Student: What chemical problem does this site on the arsenic resistance transcriptional regulator ArsR1, from Pseudomonas putida, pose for an antibody Fv?

The target: MAVRAFPGGHMREILTPPIVFKCLADDTRARMTLLIAREGELCVCELTHALELSQPKISRHLAQLREAGILMDRRKGQWVYYRLHPEVPQWVDAMLKGVVDANQEWLSPDALRLAEMGERPQSPVACA

The starting design: VH: QVQLQESGPGLVKPSQTLSLTCSFSGFSTDDPPIQIGWIRQPSGKGLEWLAYIYLKGGPEYNPSLKSRLTISKDTSKNQVSLKITSVTAADTAVYFCARIYRRRIDYWGQGTLVTVSS VL: DIQMTQSTSSLSASVGDRVTITCRASQRVDYDLAWYQQKPGKAVKLLIYYIKKLQSGVPSRFSGSGSGTDYTLTISSLQQEDFATYFCQQSYDEPWTFGQGTKLEIK

This is the structural model for those sequences.
């Protein structure tokens, strides 16, 4: 299994197609990854609202996506936002964009619930 | 190909409102992460970020200028506008609009000079 | 606010030289560090984003590196068209901020 070094001295697996597909083969992880790719970044409360799932379940899946190197967190004041990892290969970025573009109807319920939270991504009310 | 073009008044008198428009083309505007931003540069000085707005969302402003800035969008016209109220000579600068994608400023307009003078 | 510092305001160099330009952030900016090129009368051009990723259409003689708070832009073999002002920029936290710029001049 191929690995690469990241800042901080830890080695992570290189994202190959089987690794990416295996990680995204879960309904929750697929939906949250596609929403984040679509929206740019989302915090935990936005994901719980959009997907109508519990915060512990959302947090557990985010941890898996972060450990895999698909997502990365970014701190903004007291909030933590998740985004596509800056080091994902170009083919991963392009694939996710293509899946979002081709599956707008499938994501529509989740996206509509996000829109109900007001202007995003920087709405403190949505995350309070 | 991505294109952005600023238009503005050239000359504005102190205390008036400066209005700028960014017209853009060459990319899909349905993608929620896409933002249009404004950056300015006074003559011989550095770059100052003013604001951005998500084409599918809301704005963010430089806090030091927030009380005087309004950024708005008209996506049916592929335009984003910036207003700066109560201008002074300190607002004299070249103003750039730019496309922002996933926290990087990947395409810039050529800039338009605005001079604040009586 | 995050301050971006380019300690060198101006560099002189000759065509063919290897040039490095440095940038320091007042705190960590993770991957949200970019480099821009500005020439008089031209649109500002993105060169490098996410510390080291080369923007499409930018020559491979440009490269970026760094981590934590210290970042560099390197031009491996300077060309005539590379004489310009170079800015680093962070997009980690709003307000987004730029370094003061480093002007690269003909020696």
């Amino acid at each position: 299994m191929a690995v690469r070094a990241f800042p901080g001295g830890h080695m992570r697996e290189i994202l190959t197609p089987p690794i990416v597909f295996k990680c995204l083969a879960d309904d929750t992880r697929a939906r949250m990854t596609l929403l984040i790719a679509r929206e740019g970044e989302l915090c935990v409360c936005e994901l719980t609202h959009a997907l109508e799932l519990s915060q512990p379940k959302i947090s557990r899946h985010l941890a898996q996506l972060r450990e895999a190197g698909i997502l990365m967190d970014r701190r903004k004041g007291q909030w933590v936002y998740y985004r596509l990892h800056p080091e994902v290969p170009q083919w991963v970025d392009a694939m996710l964009k293509g899946v979002v573009d081709a599956n707008q109807e499938w994501l529509s319920p989740d996206a509509l619930r996000l829109a109900e939270m007001g202007e995003r991504p920087q709405s403190p009310v949505a995350c309070a | 190909q991505v294109q952005l073009q600023e238009s503005g008044p050239g000359l504005v008198k102190p205390s008036q409102t400066l209005s700028l428009t960014c017209s853009f083309s060459g990319f899909s505007t349905d993608d929620p992460p896409i933002q249009i931003g404004w950056i300015r540069q006074p003559s011989g000085k550095g770059l100052e970020w003013l604001a951005y707005i998500y084409l599918k969302g809301g704005p963010e402003y430089n806090p030091s200028l927030k009380s005087r800035l309004t950024i708005s969008k008209d996506t049916s016209k592929n335009q984003v506008s910036l207003k700066i109220t109560s201008v002074t000579a300190a607002d004299t600068a070249v103003y750039f609009c730019a496309r922002i994608y996933r926290r990087r400023i990947d395409y810039w307009g050529q800039g338009t000079l605005v001079t604040v003078s009586s | 606010d995050i301050q971006m510092t380019q300690s060198t305001s101006s560099l002189s160099a000759s065509v063919g030289d290897r040039v490095t330009i440095t940038c320091r952030a007042s705190q960590r900016v993770d991957y949200d560090l970019a480099w821009y090129q500005q020439k008089p009368g031209k649109a500002v051009k993105l060169l490098i984003y996410y510390i080291k990723k080369l923007q499409s259409g930018v020559p491979s003689r440009f490269s970026g590196s760094g981590s934590g708070t210290d970042y560099t832009l390197t031009i491996s073999s300077l060309q005539q068209e590379d004489f310009a002002t170079y800015f680093c920029q962070q997009s980690y936290d709003e307000p987004w901020t730029f370094g003061q710029g480093t002007k690269l001049e003909i020696k």

Tutor: Acidic and basic side chains lie close together among small nonpolar patches, so a binder must complement one charge while tolerating its opposite nearby. Every structure and binding effect here is inferred by computation, not measured. Numbering is sequential along each chain. Binder residues carry VH or VL, and the rest are the target's. The template is the best design so far.

Student: What comes of mutating VH proline 32 to serine in CDR-H1 and VH lysine 56 to arginine in CDR-H2?

Tutor: The pair is predicted to strengthen binding, and this variant becomes the template. The proline rested against Arg38 and Glu39; serine stays against Arg38 and hydrogen-bonds to its backbone. The lysine had no steady partner, while arginine approaches the like-charged Arg38. VH Tyr101 also gains a hydrogen bond to Asp93. The added bonds may help, but neither mutation can be credited alone.

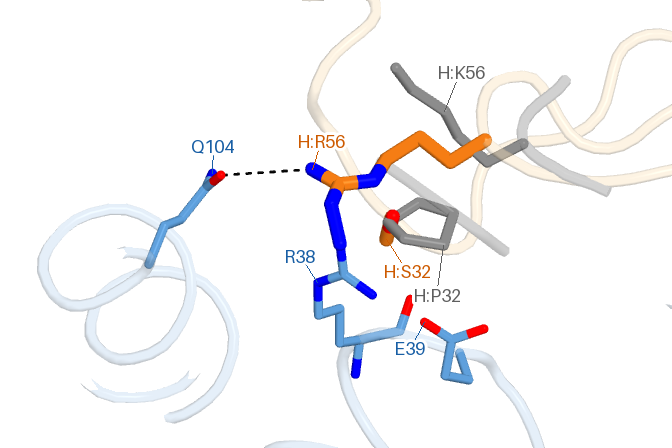
VH proline 32 to serine and lysine 56 to arginine, with old side chains gray, new ones orange, and target Arg38, Glu39 and Gln104 blue. Only one of the repeated predictions is pictured each time, with dashes for its possible hydrogen bonds; the text follows the consensus of the predictions, so the two can differ.

Student: And VH arginine 56 to glutamate?

Tutor: Predicted binding is about the same, so the template stays. The like-charge pairing with Arg38 disappears, but glutamate only grazes that residue, and VH Pro33 loses touch with Glu39.

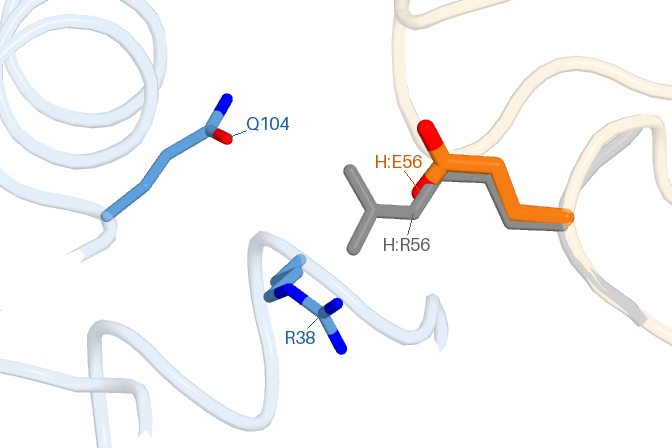
VH arginine 56 to glutamate, with target Arg38 and Gln104.

Student: What about VL aspartate 30 to serine, in CDR-L1?

Tutor: It is slightly favored by the calculation and joins the template. Aspartate had no steady contact in the template, and serine merely brushes Met72, so the contacts do not explain the gain.

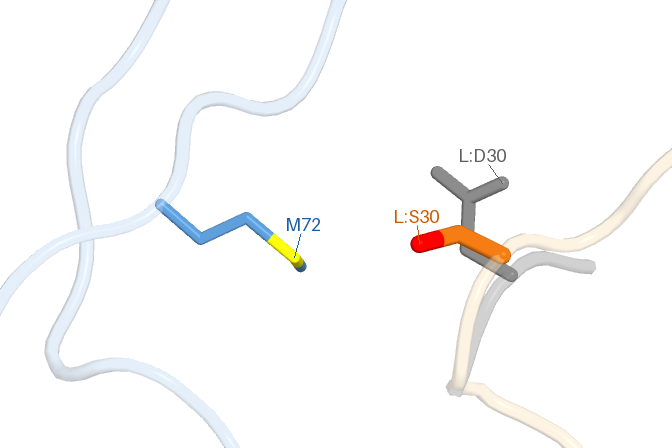
VL aspartate 30 to serine, with target Met72.

Student: How does VL aspartate 93 to asparagine fare, in CDR-L3?

Tutor: The calculation is indifferent, and aspartate stays. It skims Arg74 and Lys76, whereas asparagine skims Arg74 and Arg75, suggesting a peripheral position. Elsewhere, hydrogen bonds from VH Arg56 to Arg38 and VL Tyr31 to Glu87 drop out without evident net cost.

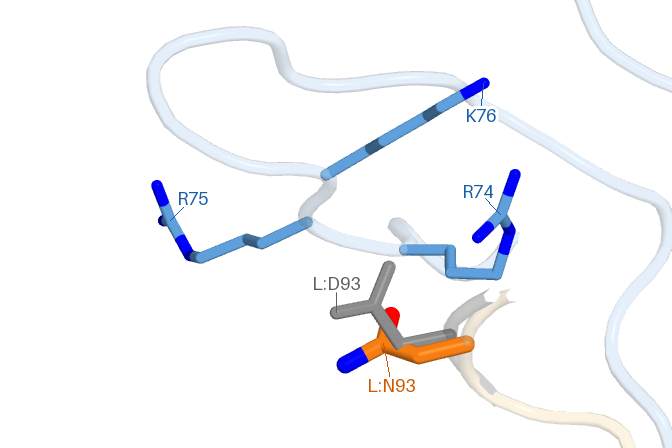
VL aspartate 93 to asparagine, with target Arg74, Arg75 and Lys76.

Student: What does reverting VH arginine 56 to lysine do?

Tutor: It leaves predicted binding essentially unchanged and is not kept. In the current template, arginine lies against Arg38, hydrogen-bonds to its backbone and forms a salt bridge with Glu39. Lysine retains only the proximity to Arg38, while VH Tyr54 gains a hydrogen bond to Gln122.

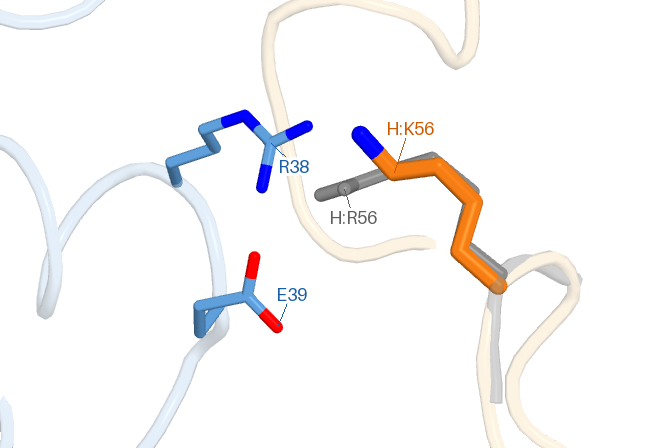
VH arginine 56 to lysine, with target Arg38 and Glu39.

Student: And VH arginine 56 to serine?

Tutor: This is neutral in the calculation, so arginine remains. Serine gives up the contacts with Arg38 and Glu39, but VH Asp31 forms a salt bridge with Arg38, perhaps compensating. Such tolerance at VH position 56 hints that VH Ser32 mattered more in the first variant.

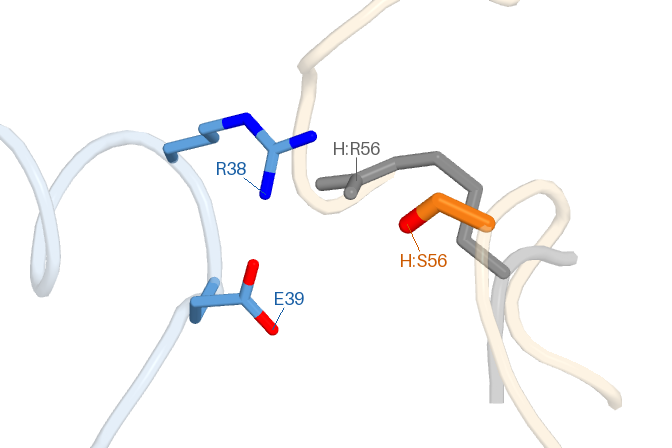
VH arginine 56 to serine, with target Arg38 and Glu39.

Student: What about VH tyrosine 54 to tryptophan in CDR-H2, with VL tyrosine 50 to serine in CDR-L2?

Tutor: Together they make no appreciable difference to predicted binding, and neither is adopted. Tryptophan keeps tyrosine's contact with Pro121 and also reaches Gly40, while serine loses most of the other tyrosine's contact with Pro86. The effects may cancel, or both may be small.

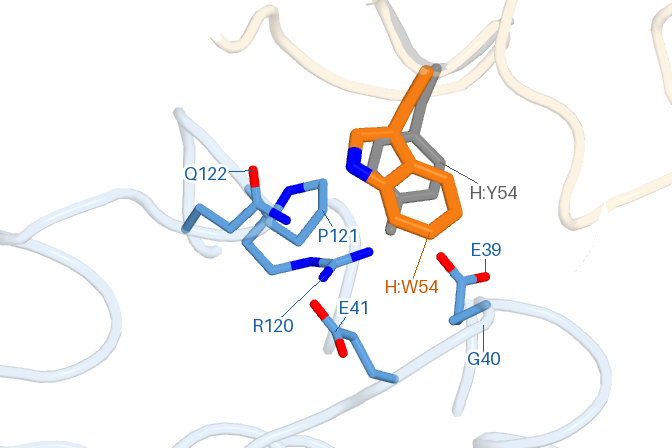
VH tyrosine 54 to tryptophan, with target Gly40, Pro121 and Gln122.

Student: What happens with VL tyrosine 31 to arginine, in CDR-L1?

Tutor: That is predicted to weaken binding, so tyrosine stays. Its ring lies against Pro7, Met72, His85, Pro86 and Glu87, with a hydrogen bond to Glu87. Arginine forms a salt bridge with Glu87 but covers only that residue and Pro86. A charge pair apparently cannot replace the ring's broad fit.

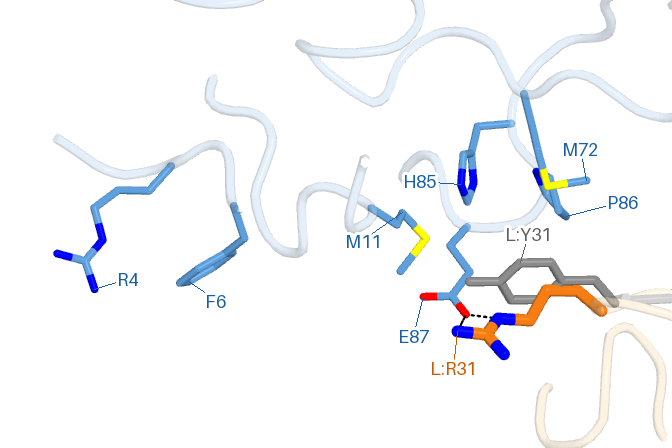
VL tyrosine 31 to arginine, with target Met72, His85, Pro86 and Glu87.

Student: And VH tyrosine 54 to serine?

Tutor: The mutation is predicted to strengthen binding slightly, giving a new template. Tyrosine leaned on Pro121, whereas serine has no steady contact, so the contacts offer no direct explanation. A smaller side chain may let neighboring residues settle better.

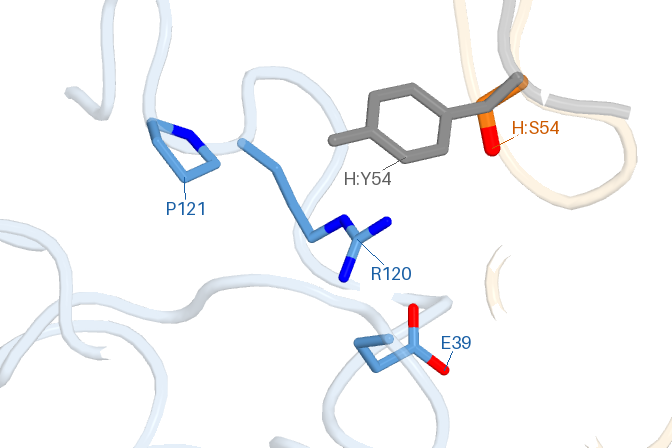
VH tyrosine 54 to serine, with target Glu39, Arg120 and Pro121.

Student: What does VH arginine 102 to phenylalanine do, in CDR-H3?

Tutor: It is slightly disfavored by the calculation and is set aside. Arginine fits against Ala37 and Leu84, hydrogen-bonds to the Ala37 backbone and forms a salt bridge with Asp93. Phenylalanine's ring can make neither polar interaction and rests against Gly40 and Lys97 instead.

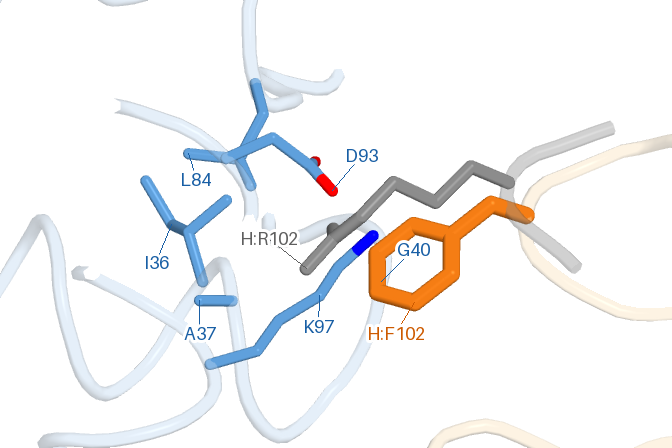
VH arginine 102 to phenylalanine, with target Ala37, Gly40, Leu84, Asp93 and Lys97.

Student: And VH arginine 102 to leucine?

Tutor: Binding is predicted to weaken, and the template keeps arginine. Leucine loses the same interactions and only grazes Gly40 and Arg83. Hydrophobicity alone seems insufficient here, although phenylalanine's alternative packing may explain its smaller penalty.

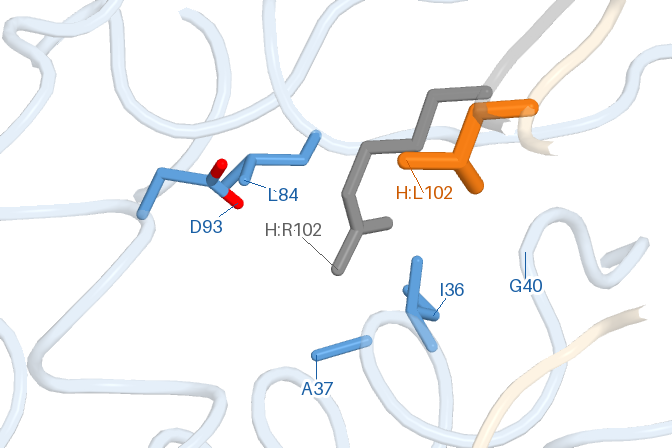
VH arginine 102 to leucine, with target Ala37, Gly40, Leu84 and Asp93.

Student: How about VH aspartate 30 to histidine in CDR-H1, with VL tyrosine 31 to serine?

Tutor: This variant is predicted to weaken binding greatly, and neither mutation is kept. Histidine trades aspartate's backbone hydrogen bond to Gln104 for a hydrogen bond to Asp101. Serine touches only Pro86, abandoning Met72, His85 and Glu87. The salt bridge from VH Arg56 to Glu39 also goes, though CDR-L3 gains salt bridges to Arg74. Losing the ring probably contributes, but the mutations' shares cannot be separated.

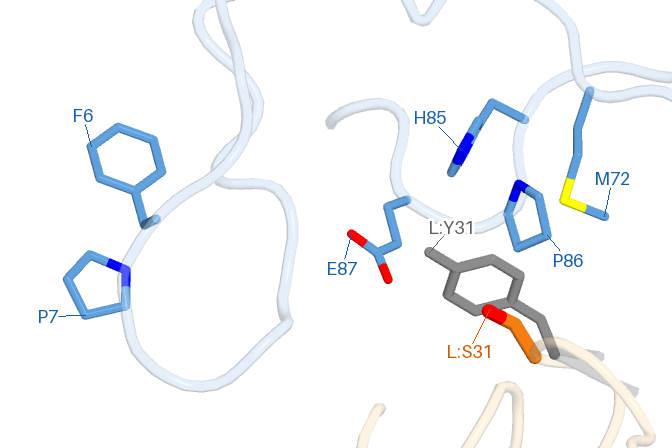
VL tyrosine 31 to serine, with target Met72, His85, Pro86 and Glu87.

Student: What comes of VL glutamate 94 to aspartate, in CDR-L3?

Tutor: The calculation disfavors it, so glutamate stays. Both acids form a salt bridge with Lys76, but contacts shift elsewhere: VL Tyr92 loses its hydrogen bond to the Arg75 backbone, and VH Asp30 its bond to Gln104. Holding the bridge with a shorter side chain may pull the interface out of alignment.

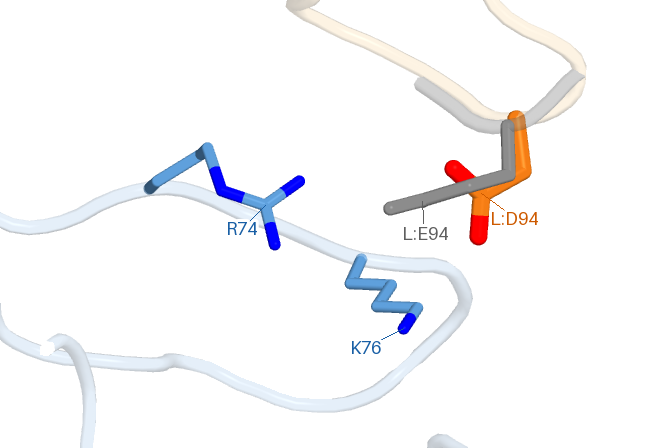
VL glutamate 94 to aspartate, with target Arg74 and Lys76.

Student: And VL tyrosine 31 to methionine?

Tutor: A slight weakening of binding is predicted, and the template stands. Methionine lies against Pro86 and Glu87 but lacks tyrosine's hydrogen bond to Glu87 and its reach to Met72 and His85. A flexible nonpolar chain seems to be only a partial substitute for the ring.

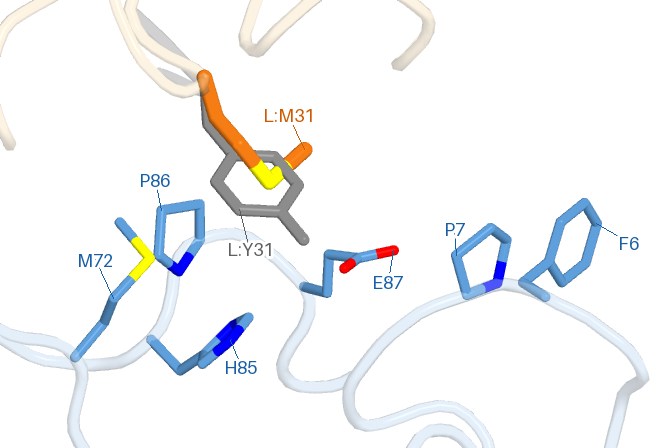
VL tyrosine 31 to methionine, with target Met72, His85, Pro86 and Glu87.

Student: Which design comes out best overall?

Tutor: The one combining VH proline 32 to serine, VH tyrosine 54 to serine, VH lysine 56 to arginine and VL aspartate 30 to serine. The calculation strongly favors it over the start, and its interface is modelled with confidence.

Its sequence: VH: QVQLQESGPGLVKPSQTLSLTCSFSGFSTDDSPIQIGWIRQPSGKGLEWLAYISLRGGPEYNPSLKSRLTISKDTSKNQVSLKITSVTAADTAVYFCARIYRRRIDYWGQGTLVTVSS VL: DIQMTQSTSSLSASVGDRVTITCRASQRVSYDLAWYQQKPGKAVKLLIYYIKKLQSGVPSRFSGSGSGTDYTLTISSLQQEDFATYFCQQSYDEPWTFGQGTKLEIK

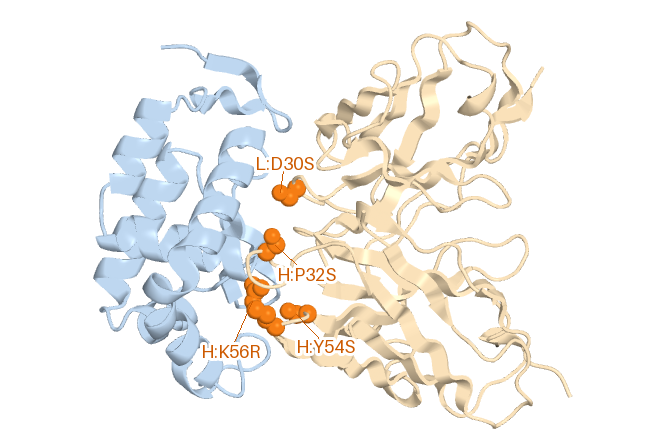
The final complex, with the target pale blue, the binder pale orange and side chains that differ from the start as orange spheres.

Student: So what does this target want from a binder?

Tutor: The predictions favor side chains that combine close fit with a well-placed polar group. At VL position 31, that means tyrosine, covering Met72 and the loop from His85 to Glu87. At VH position 102, it means arginine, linking the Ala37 backbone to Asp93. At VL position 94, it means an acid of glutamate's length facing Lys76.

Modelled salt bridges also join VH Glu60 to Lys76, VH Arg103 to Glu41 and VL Asp32 to Arg83, though no variant tests them. Small serines are slightly favored at VH position 54 and VL position 30, and serine probably helps at VH position 32. VH position 56 tolerates either charge or none.

The predictions argue against replacing the ring of VL Tyr31, even for a salt bridge, exchanging VH Arg102 for a nonpolar residue, or shortening VL Glu94.